# Side-chain substitutions in a minibinder against MazF

The target was a bacterial MazF protein, the toxin of the MazE–MazF toxin–antitoxin pair. Its binding site combined a largely hydrophobic loop, a neighbouring strand, a helix and the tail of the chain.

Target sequence: MKRGELVSIALSGDYGKPRPALVVQSDFFSEHPSVTVLPVTSELRSAPLFRIEIPPTADNNLKKLSQVMVDKIQTVPSEKVGPVFGRLDDTSLLAINRALALWLGFA

Starting 64-residue minibinder: SVVARLEDALYNGNPDAYEVTKILFRAVDLLLNPELSAQFSEEELERLRKIIREGIKAYMRLSQ

Predicted structure:
Amino acid sequence: MKRGELVSIALSGDYGKPRPALVVQSDFFSEHPSVTVLPVTSELRSAPLFRIEIPPTADNNLKKLSQVMVDKIQTVPSEKVGPVFGRLDDTSLLAINRALALWLGFA
Amino acid sequence: SVVARLEDALYNGNPDAYEVTKILFRAVDLLLNPELSAQFSEEELERLRKIIREGIKAYMRLSQ
Repeated sequence: MKRGELVSIALSGDYGKPRPALVVQSDFFSEHPSVTVLPVTSELRSAPLFRIEIPPTADNNLKKLSQVMVDKIQTVPSEKVGPVFGRLDDTSLLAINRALALWLGFA
Repeated sequence: SVVARLEDALYNGNPDAYEVTKILFRAVDLLLNPELSAQFSEEELERLRKIIREGIKAYMRLSQ
């Protein structure tokens, strides 16, 4: 899996439904046993700095207007990561990069 | 200058949370892209860093 791909992940505690997530880990670490992701939700909030809106497209295969949650960055074992089902456009990835830089204190 | 325009938008423009986000994203681009940051003096780079600090404070106040 590569940075910018959408995957399904199994979140602990809910035992339930897989959730979409965005891979943000560098491709240089694609063989690493853990994967760092940002969760994706269709439960929208007005928080433009940390919630990046992603409309459905042919390439991302989302069914509804969704948001990438930059402030909920998490690392999970690769075995909890399901199949790649989509990919974000470069413009959305640039917005996510800017928000991550702010959230993580790189800027 | 672009730095002065960002300062004006942030300090004098009464921006909402969406507008502050755009100001912050532009400042991030100018600081972290070497082709862009190379065009600024150290004084201008420090002003951009201040824009980021003050913009985050403004965003947090607007999010209340």

On the binder's helix 2, Tyr18, Thr21 and Leu24 covered the target's loop at Pro48 and Leu49, while Phe25, Val28 and Asp29 met the target's helix around Arg98 and Leu102. From helix 4, binder Ile52 touched target Leu102 and binder Tyr59 lay against the loop. All structures and binding effects described here were computed, not measured.

## p.Ala17Glu/p.Ile56Lys

This mutant scored above the starting design. Binder Ala17 and Ile56 had only grazed target Pro48 and Leu102, respectively. Glu17 now rested against Pro48, and Lys56 hydrogen-bonded to the backbone of target Ala107, although binder Ile52 lost Leu102. Longer side chains may have bridged gaps, but their contributions were not separated. Both substitutions were carried into the running best.

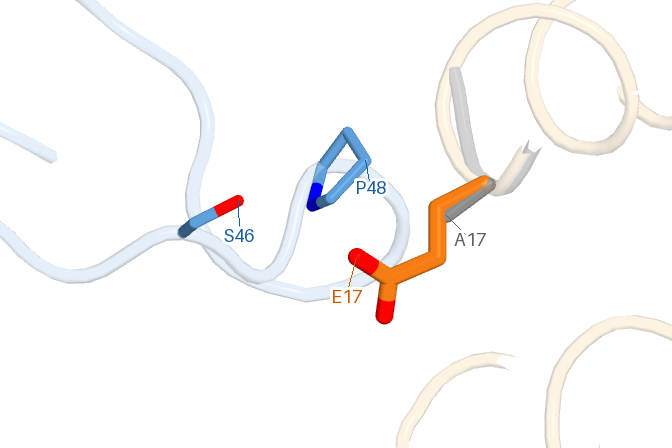
Binder p.Ala17Glu beside target Ser46 and Pro48, with the old side chain gray, the new one orange and target residues blue. Here and below, any dashes link polar atoms that lie close in one sampled model; the text goes by what most predictions agree on, which may be fewer bonds.

## p.Val28Trp/p.Tyr59Val

Predicted affinity decreased sharply. In the running best, binder Val28 touched target Arg98, Leu102 and Ala107, while binder Tyr59 covered target Pro48, Leu49 and Phe50 and hydrogen-bonded to the Leu49 backbone. The mutant could not be placed reliably, so crowding by tryptophan and a gap left by valine remained conjectures.

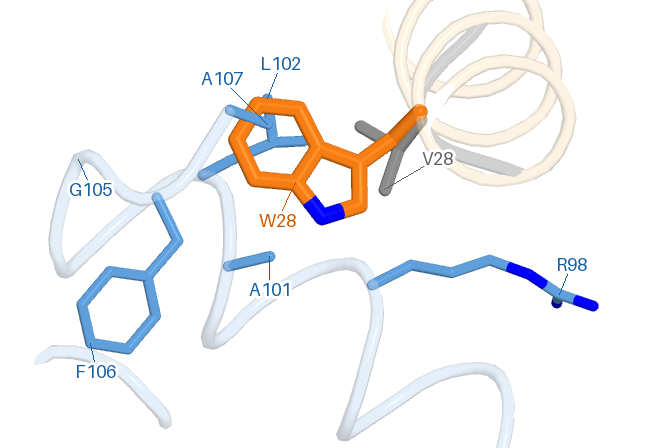
Binder p.Val28Trp, laid onto the earlier design's pose, near target Arg98, Leu102 and Ala107.

## p.Val28Leu/p.Tyr59Phe

This pair ranked far worse than the running best and gave no dependable binding arrangement. Phenylalanine lacked the hydroxyl for bonding to target Leu49, and leucine changed the shape presented to target Leu102. Either could have mattered, although both were chemically conservative.

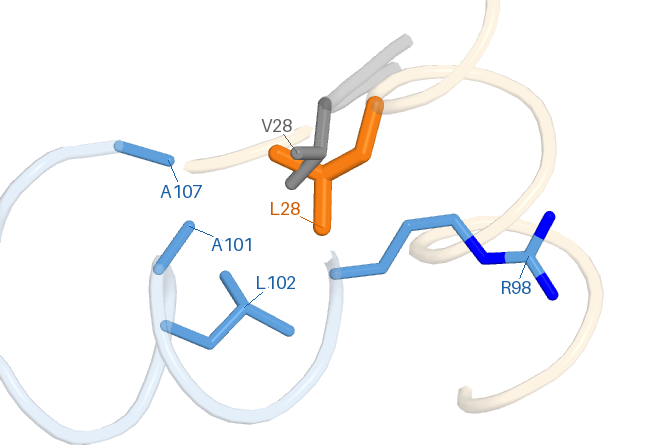
Binder p.Val28Leu with target Arg98, Ala101, Leu102 and Ala107.

## p.Lys22Asp/p.Arg26Gln

The mutant was a better predicted binder and became the running best. Neither binder position made steady contact with the target before or after, so contacts did not explain the gain. Reduced positive charge on helix 2 might have eased its approach to target Arg98.

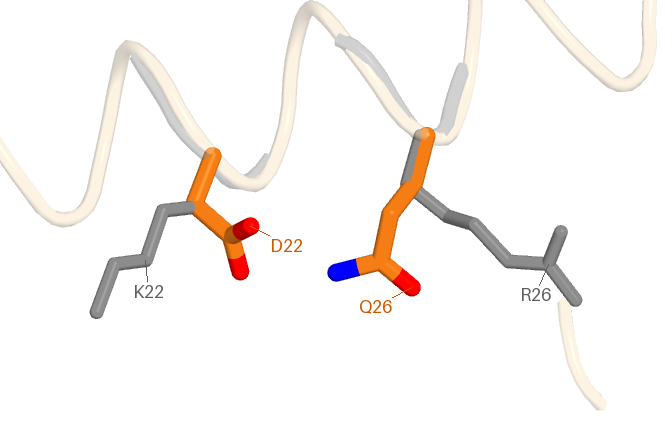
Binder p.Lys22Asp/p.Arg26Gln, with no target residue close enough to draw.

## p.Thr21Val/p.Val28Ala

This mutant scored below the running best. Binder Val21 kept threonine's contacts with target Pro48 and Leu49, whereas Ala28 retained target Leu102 but lost Arg98 and Ala107. Elsewhere, helix 4 gained contacts with Leu102, while binder Phe25 lost target Ile52. Thinner packing at position 28 was a plausible cause, though it was not tested alone.

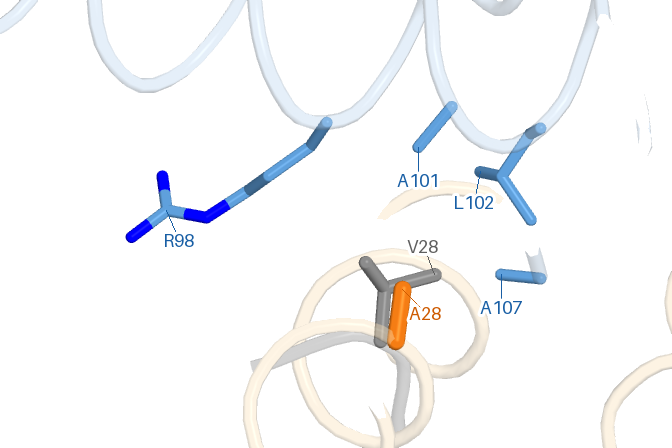
Binder p.Val28Ala facing target Arg98, Ala101, Leu102 and Ala107.

## p.Phe25Leu

This single substitution was expected to make a much weaker binder. Binder Phe25 had nestled among target Ile52, Arg98, Ala99 and Leu102, and with leucine no trustworthy complex emerged. Hydrophobicity alone was apparently insufficient: the broad, flat ring probably filled this surface in a way that a smaller, branched side chain could not.

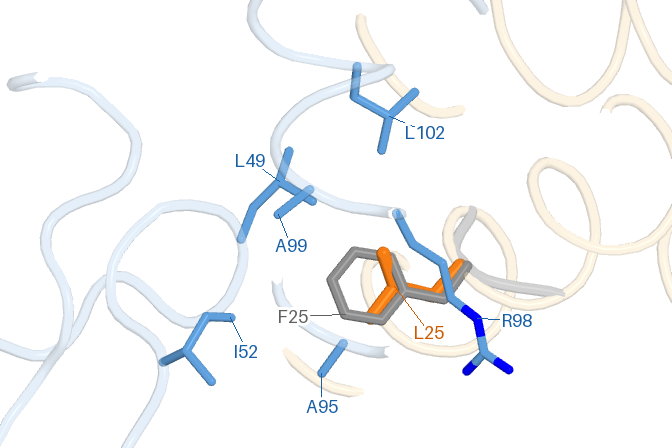
Binder p.Phe25Leu among target Ile52, Ala95, Arg98, Ala99 and Leu102.

## p.Tyr18Gln/p.Leu24Thr

The mutant ranked far below the running best. Binder Tyr18 had hydrogen-bonded to target Ser46 and lain against Pro48, but Gln18 merely brushed the proline. Thr24 kept target Leu102 while losing Leu49, and binder Tyr59 lost its backbone hydrogen bond. Binder Phe25 gained contact with Leu49, yet the overall hold on the loop appeared looser.

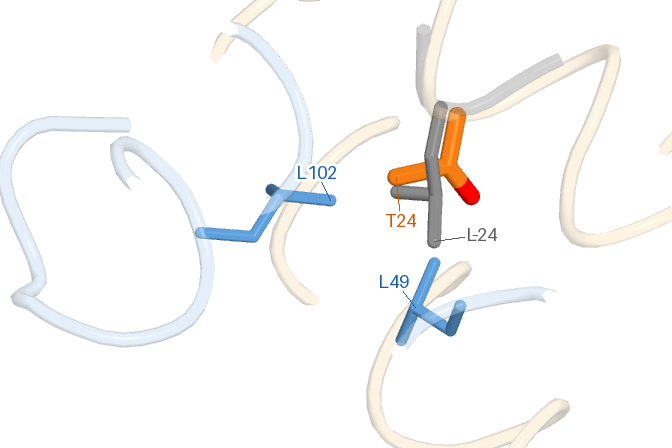
Binder p.Leu24Thr beside target Leu49 and Leu102.

## p.Asp29Asn/p.Leu32Pro

A large decrease in predicted affinity followed. Binder Asp29 had formed a salt bridge with target Arg98, while Leu32 lightly touched target Ala101, Phe106 and Ala107. The mutant's placement was uncertain. Neutral asparagine could not preserve the charge pair, and proline may have distorted helix 2, so either substitution could have been responsible.

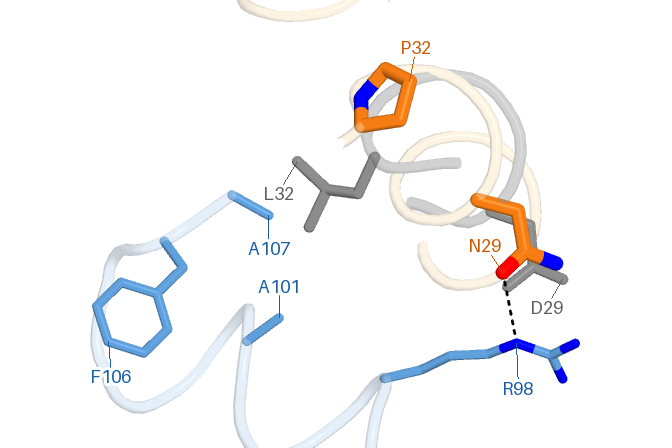
Binder p.Asp29Asn/p.Leu32Pro with target Arg98, Ala101, Phe106 and Ala107.

## p.Ile52His/p.Tyr59Phe

This was a far poorer predicted binder than the running best, with no reliable position on the target. Binder Ile52 had rested against target Ala107, where a more polar histidine may have fitted badly. Phe59 again removed the hydroxyl, but the accompanying substitution again obscured what that loss cost.

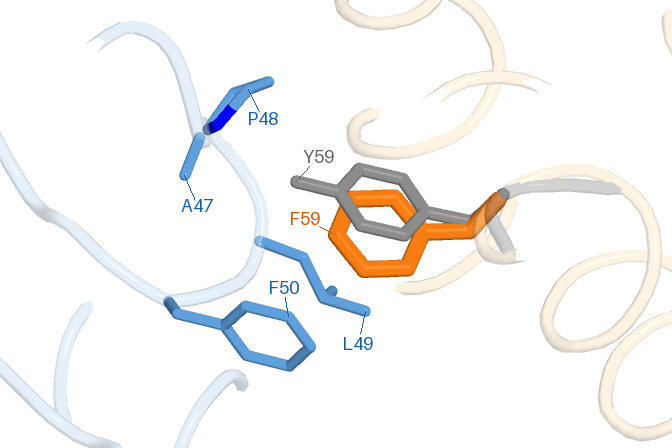
Binder p.Tyr59Phe, laid onto the earlier design's pose, near target Pro48, Leu49 and Phe50.

## p.Tyr59Met

The mutant ranked worse than the running best. Binder Met59 still touched target Leu49 but gave up Pro48, Phe50 and the backbone hydrogen bond, suggesting that a flexible chain only partly replaced tyrosine. Methionine also lacked a hydroxyl, so that absence alone probably did not explain the larger declines of the Phe59 pairs.

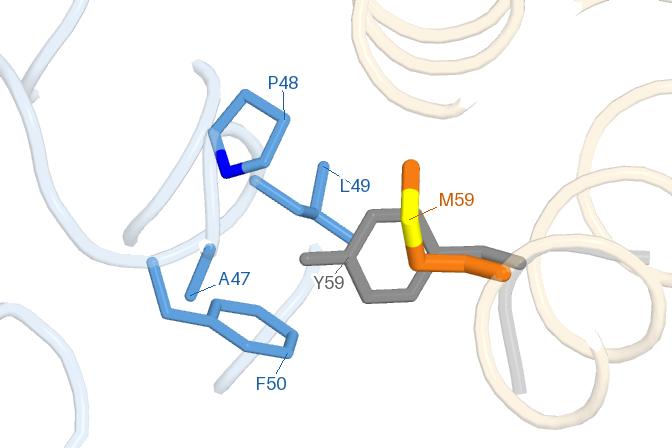
Binder p.Tyr59Met against target Ala47, Pro48, Leu49 and Phe50.

## p.Tyr18Phe/p.Phe25Ile

This combination scored far below the running best, and its binding geometry was unresolved. Binder position 18 lost the hydroxyl suited to target Ser46, and position 25 lost the ring that had covered the target's helix. The result agreed with p.Phe25Leu, without showing how much Phe18 contributed.

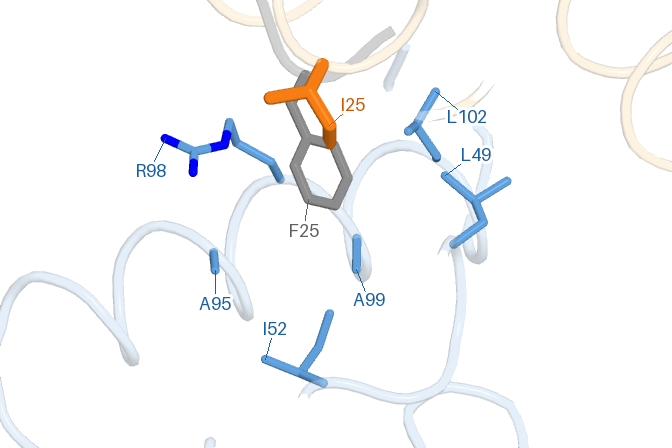
Binder p.Phe25Ile among target Ile52, Ala95, Arg98, Ala99 and Leu102.

## p.Glu17Arg/p.Leu32Val

Predicted affinity decreased. Binder Arg17 exchanged glutamate's packing against target Pro48 for hydrogen bonds to the backbone and side chain of target Ser46. Val32 kept only a glancing contact with target Ala107. The new hydrogen bonds did not yield a net gain, perhaps because exposed polar groups were already well satisfied by water.

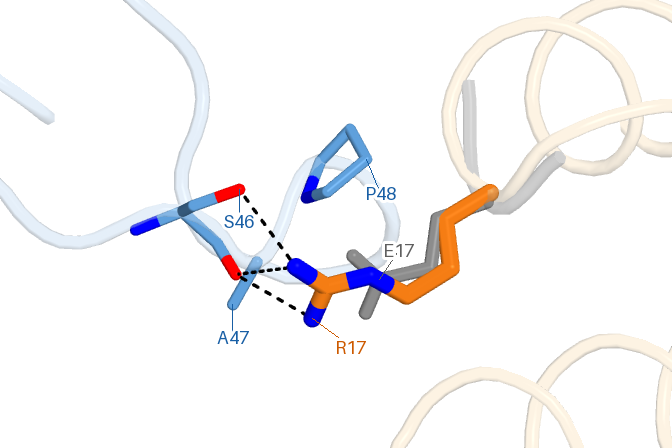
Binder p.Glu17Arg beside target Ser46, Ala47 and Pro48.

## p.Thr21Phe/p.Phe25Gln

The mutant was expected to bind much more weakly. Binder Phe21 kept the loop contacts and reached target Ile52, while binder Leu24 lost target Leu49. Gln25 hydrogen-bonded to target Arg98 and the Ala95 backbone but abandoned target Ile52, Ala99 and Leu102. Polar bonds seemed a poor exchange for hydrophobic burial, although bulk at position 21 may also have hurt.

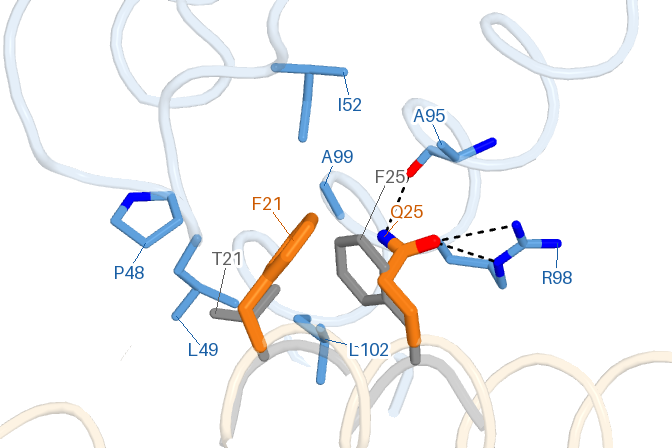
Binder p.Thr21Phe/p.Phe25Gln with target Pro48, Leu49, Ile52, Ala95, Arg98 and Leu102.

## p.Ala27Val

Predicted affinity increased, and this mutant became the running best. Neither alanine nor valine at binder position 27 steadily touched the target. However, binder Ile52 and Lys56 gained packing against target Leu102, and Lys56 also bonded to its backbone, while binder Val28 lost target Ala107. Valine may have acted indirectly by adjusting how the binder's helices sat together.

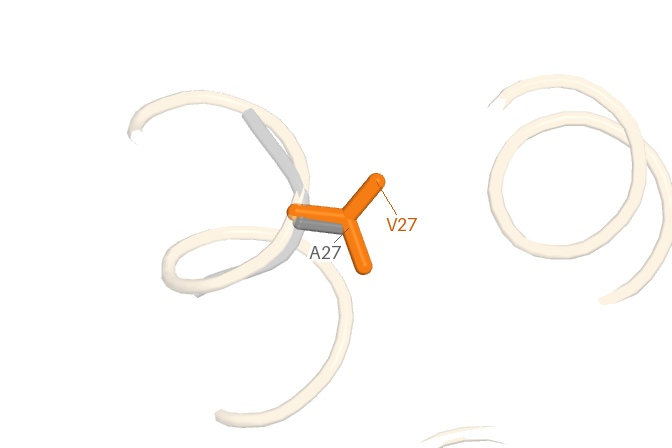
Binder p.Ala27Val, with no target residue near enough to show.

## p.Glu17Trp/p.Leu24Phe

This pair ranked far worse than the new running best. Binder Glu17 had contacted target Pro48, and Leu24 had contacted target Leu49. The larger aromatic groups might have crowded the loop, but no credible complex was obtained to support that explanation.

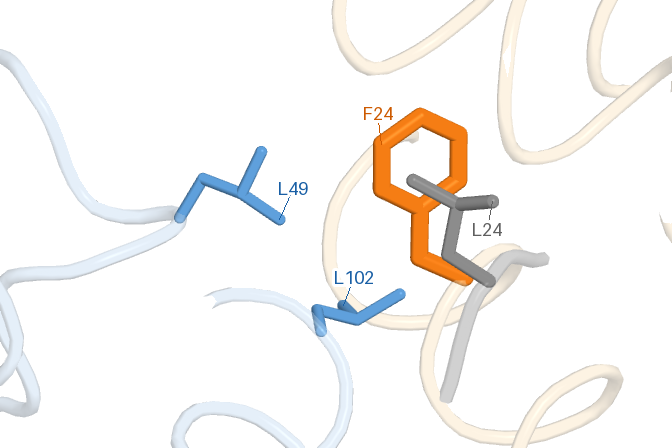
Binder p.Leu24Phe next to target Leu49 and Leu102.

## p.Tyr18Asp/p.Lys56Arg

The result was a much poorer predicted binder. Binder Asp18 lost the hydrogen bond to target Ser46 and scarcely reached Pro48. Arg56 preserved lysine's bonds to the backbones of target Leu102 and Ala107, but not its packing against Leu102. Losing tyrosine seemed the greater disruption, though the effects were not separated.

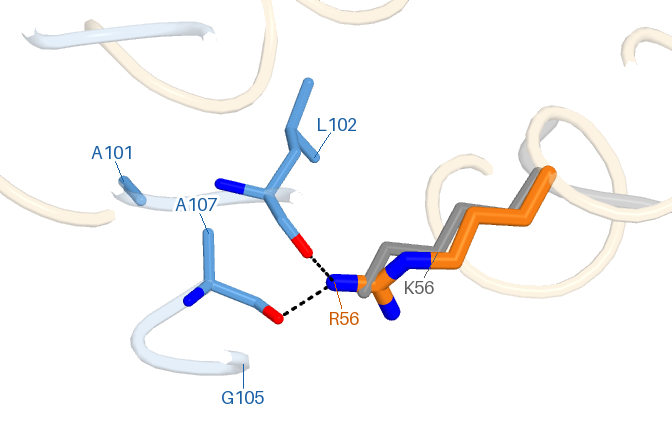
Binder p.Lys56Arg with target Ala101, Leu102, Gly105 and Ala107.

## p.Tyr18Ile/p.Phe25Arg

This mutant scored far below the running best. Binder Ile18 only skimmed target Pro48 and made no bond to Ser46. Arg25 bonded to the Pro48 backbone and still touched target Arg98, but lost target Ile52, Ala95, Ala99 and Leu102. A positive charge probably suited neither this hydrophobic patch nor the neighbouring arginine.

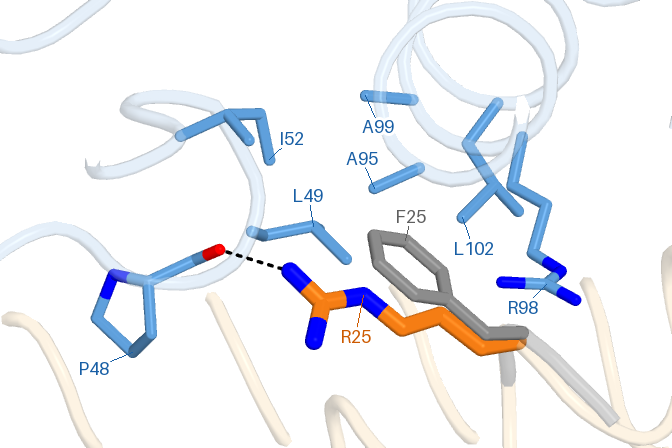
Binder p.Phe25Arg among target Pro48, Ile52, Ala95, Arg98, Ala99 and Leu102.

## The final design

The best design overall carried p.Ala17Glu/p.Lys22Asp/p.Arg26Gln/p.Ala27Val/p.Ile56Lys. It ranked far better than the start, and its interface was predicted with confidence.

Final sequence: SVVARLEDALYNGNPDEYEVTDILFQVVDLLLNPELSAQFSEEELERLRKIIREGKKAYMRLSQ

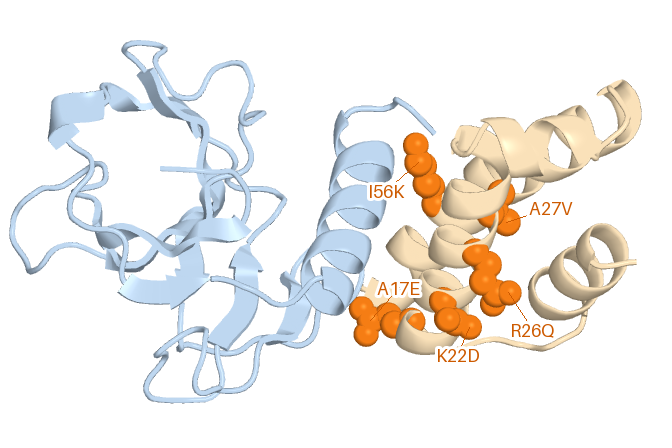
The final complex, with the target pale blue, the binder pale orange and side chains differing from the start as orange spheres.

## What this target wanted from a binder

The predictions favored an aromatic framework on the binder: Phe25 against the target's helix and strand, with Tyr18 and Tyr59 combining ring packing and hydrogen bonds at the loop. Single substitutions supported Phe25 and Tyr59 directly, whereas the evidence for Tyr18 came from pairs.

Around these, the favored binder kept modestly sized Thr21, Leu24 and Val28, a hydrophobic Ile52, and an acidic Asp29 opposite target Arg98. Its long Glu17 and Lys56 reached target Pro48 and the backbone near the chain's end, respectively. Positions away from the interface mattered too, with Val27 and the Asp22/Gln26 pair preferred.

The predictions disfavored replacing the interface rings, even where the replacement made new hydrogen bonds. Combinations that added bulk at binder positions 21, 24 or 28, shrank 24 or 28, or removed the salt bridge while putting proline into helix 2 also ranked worse.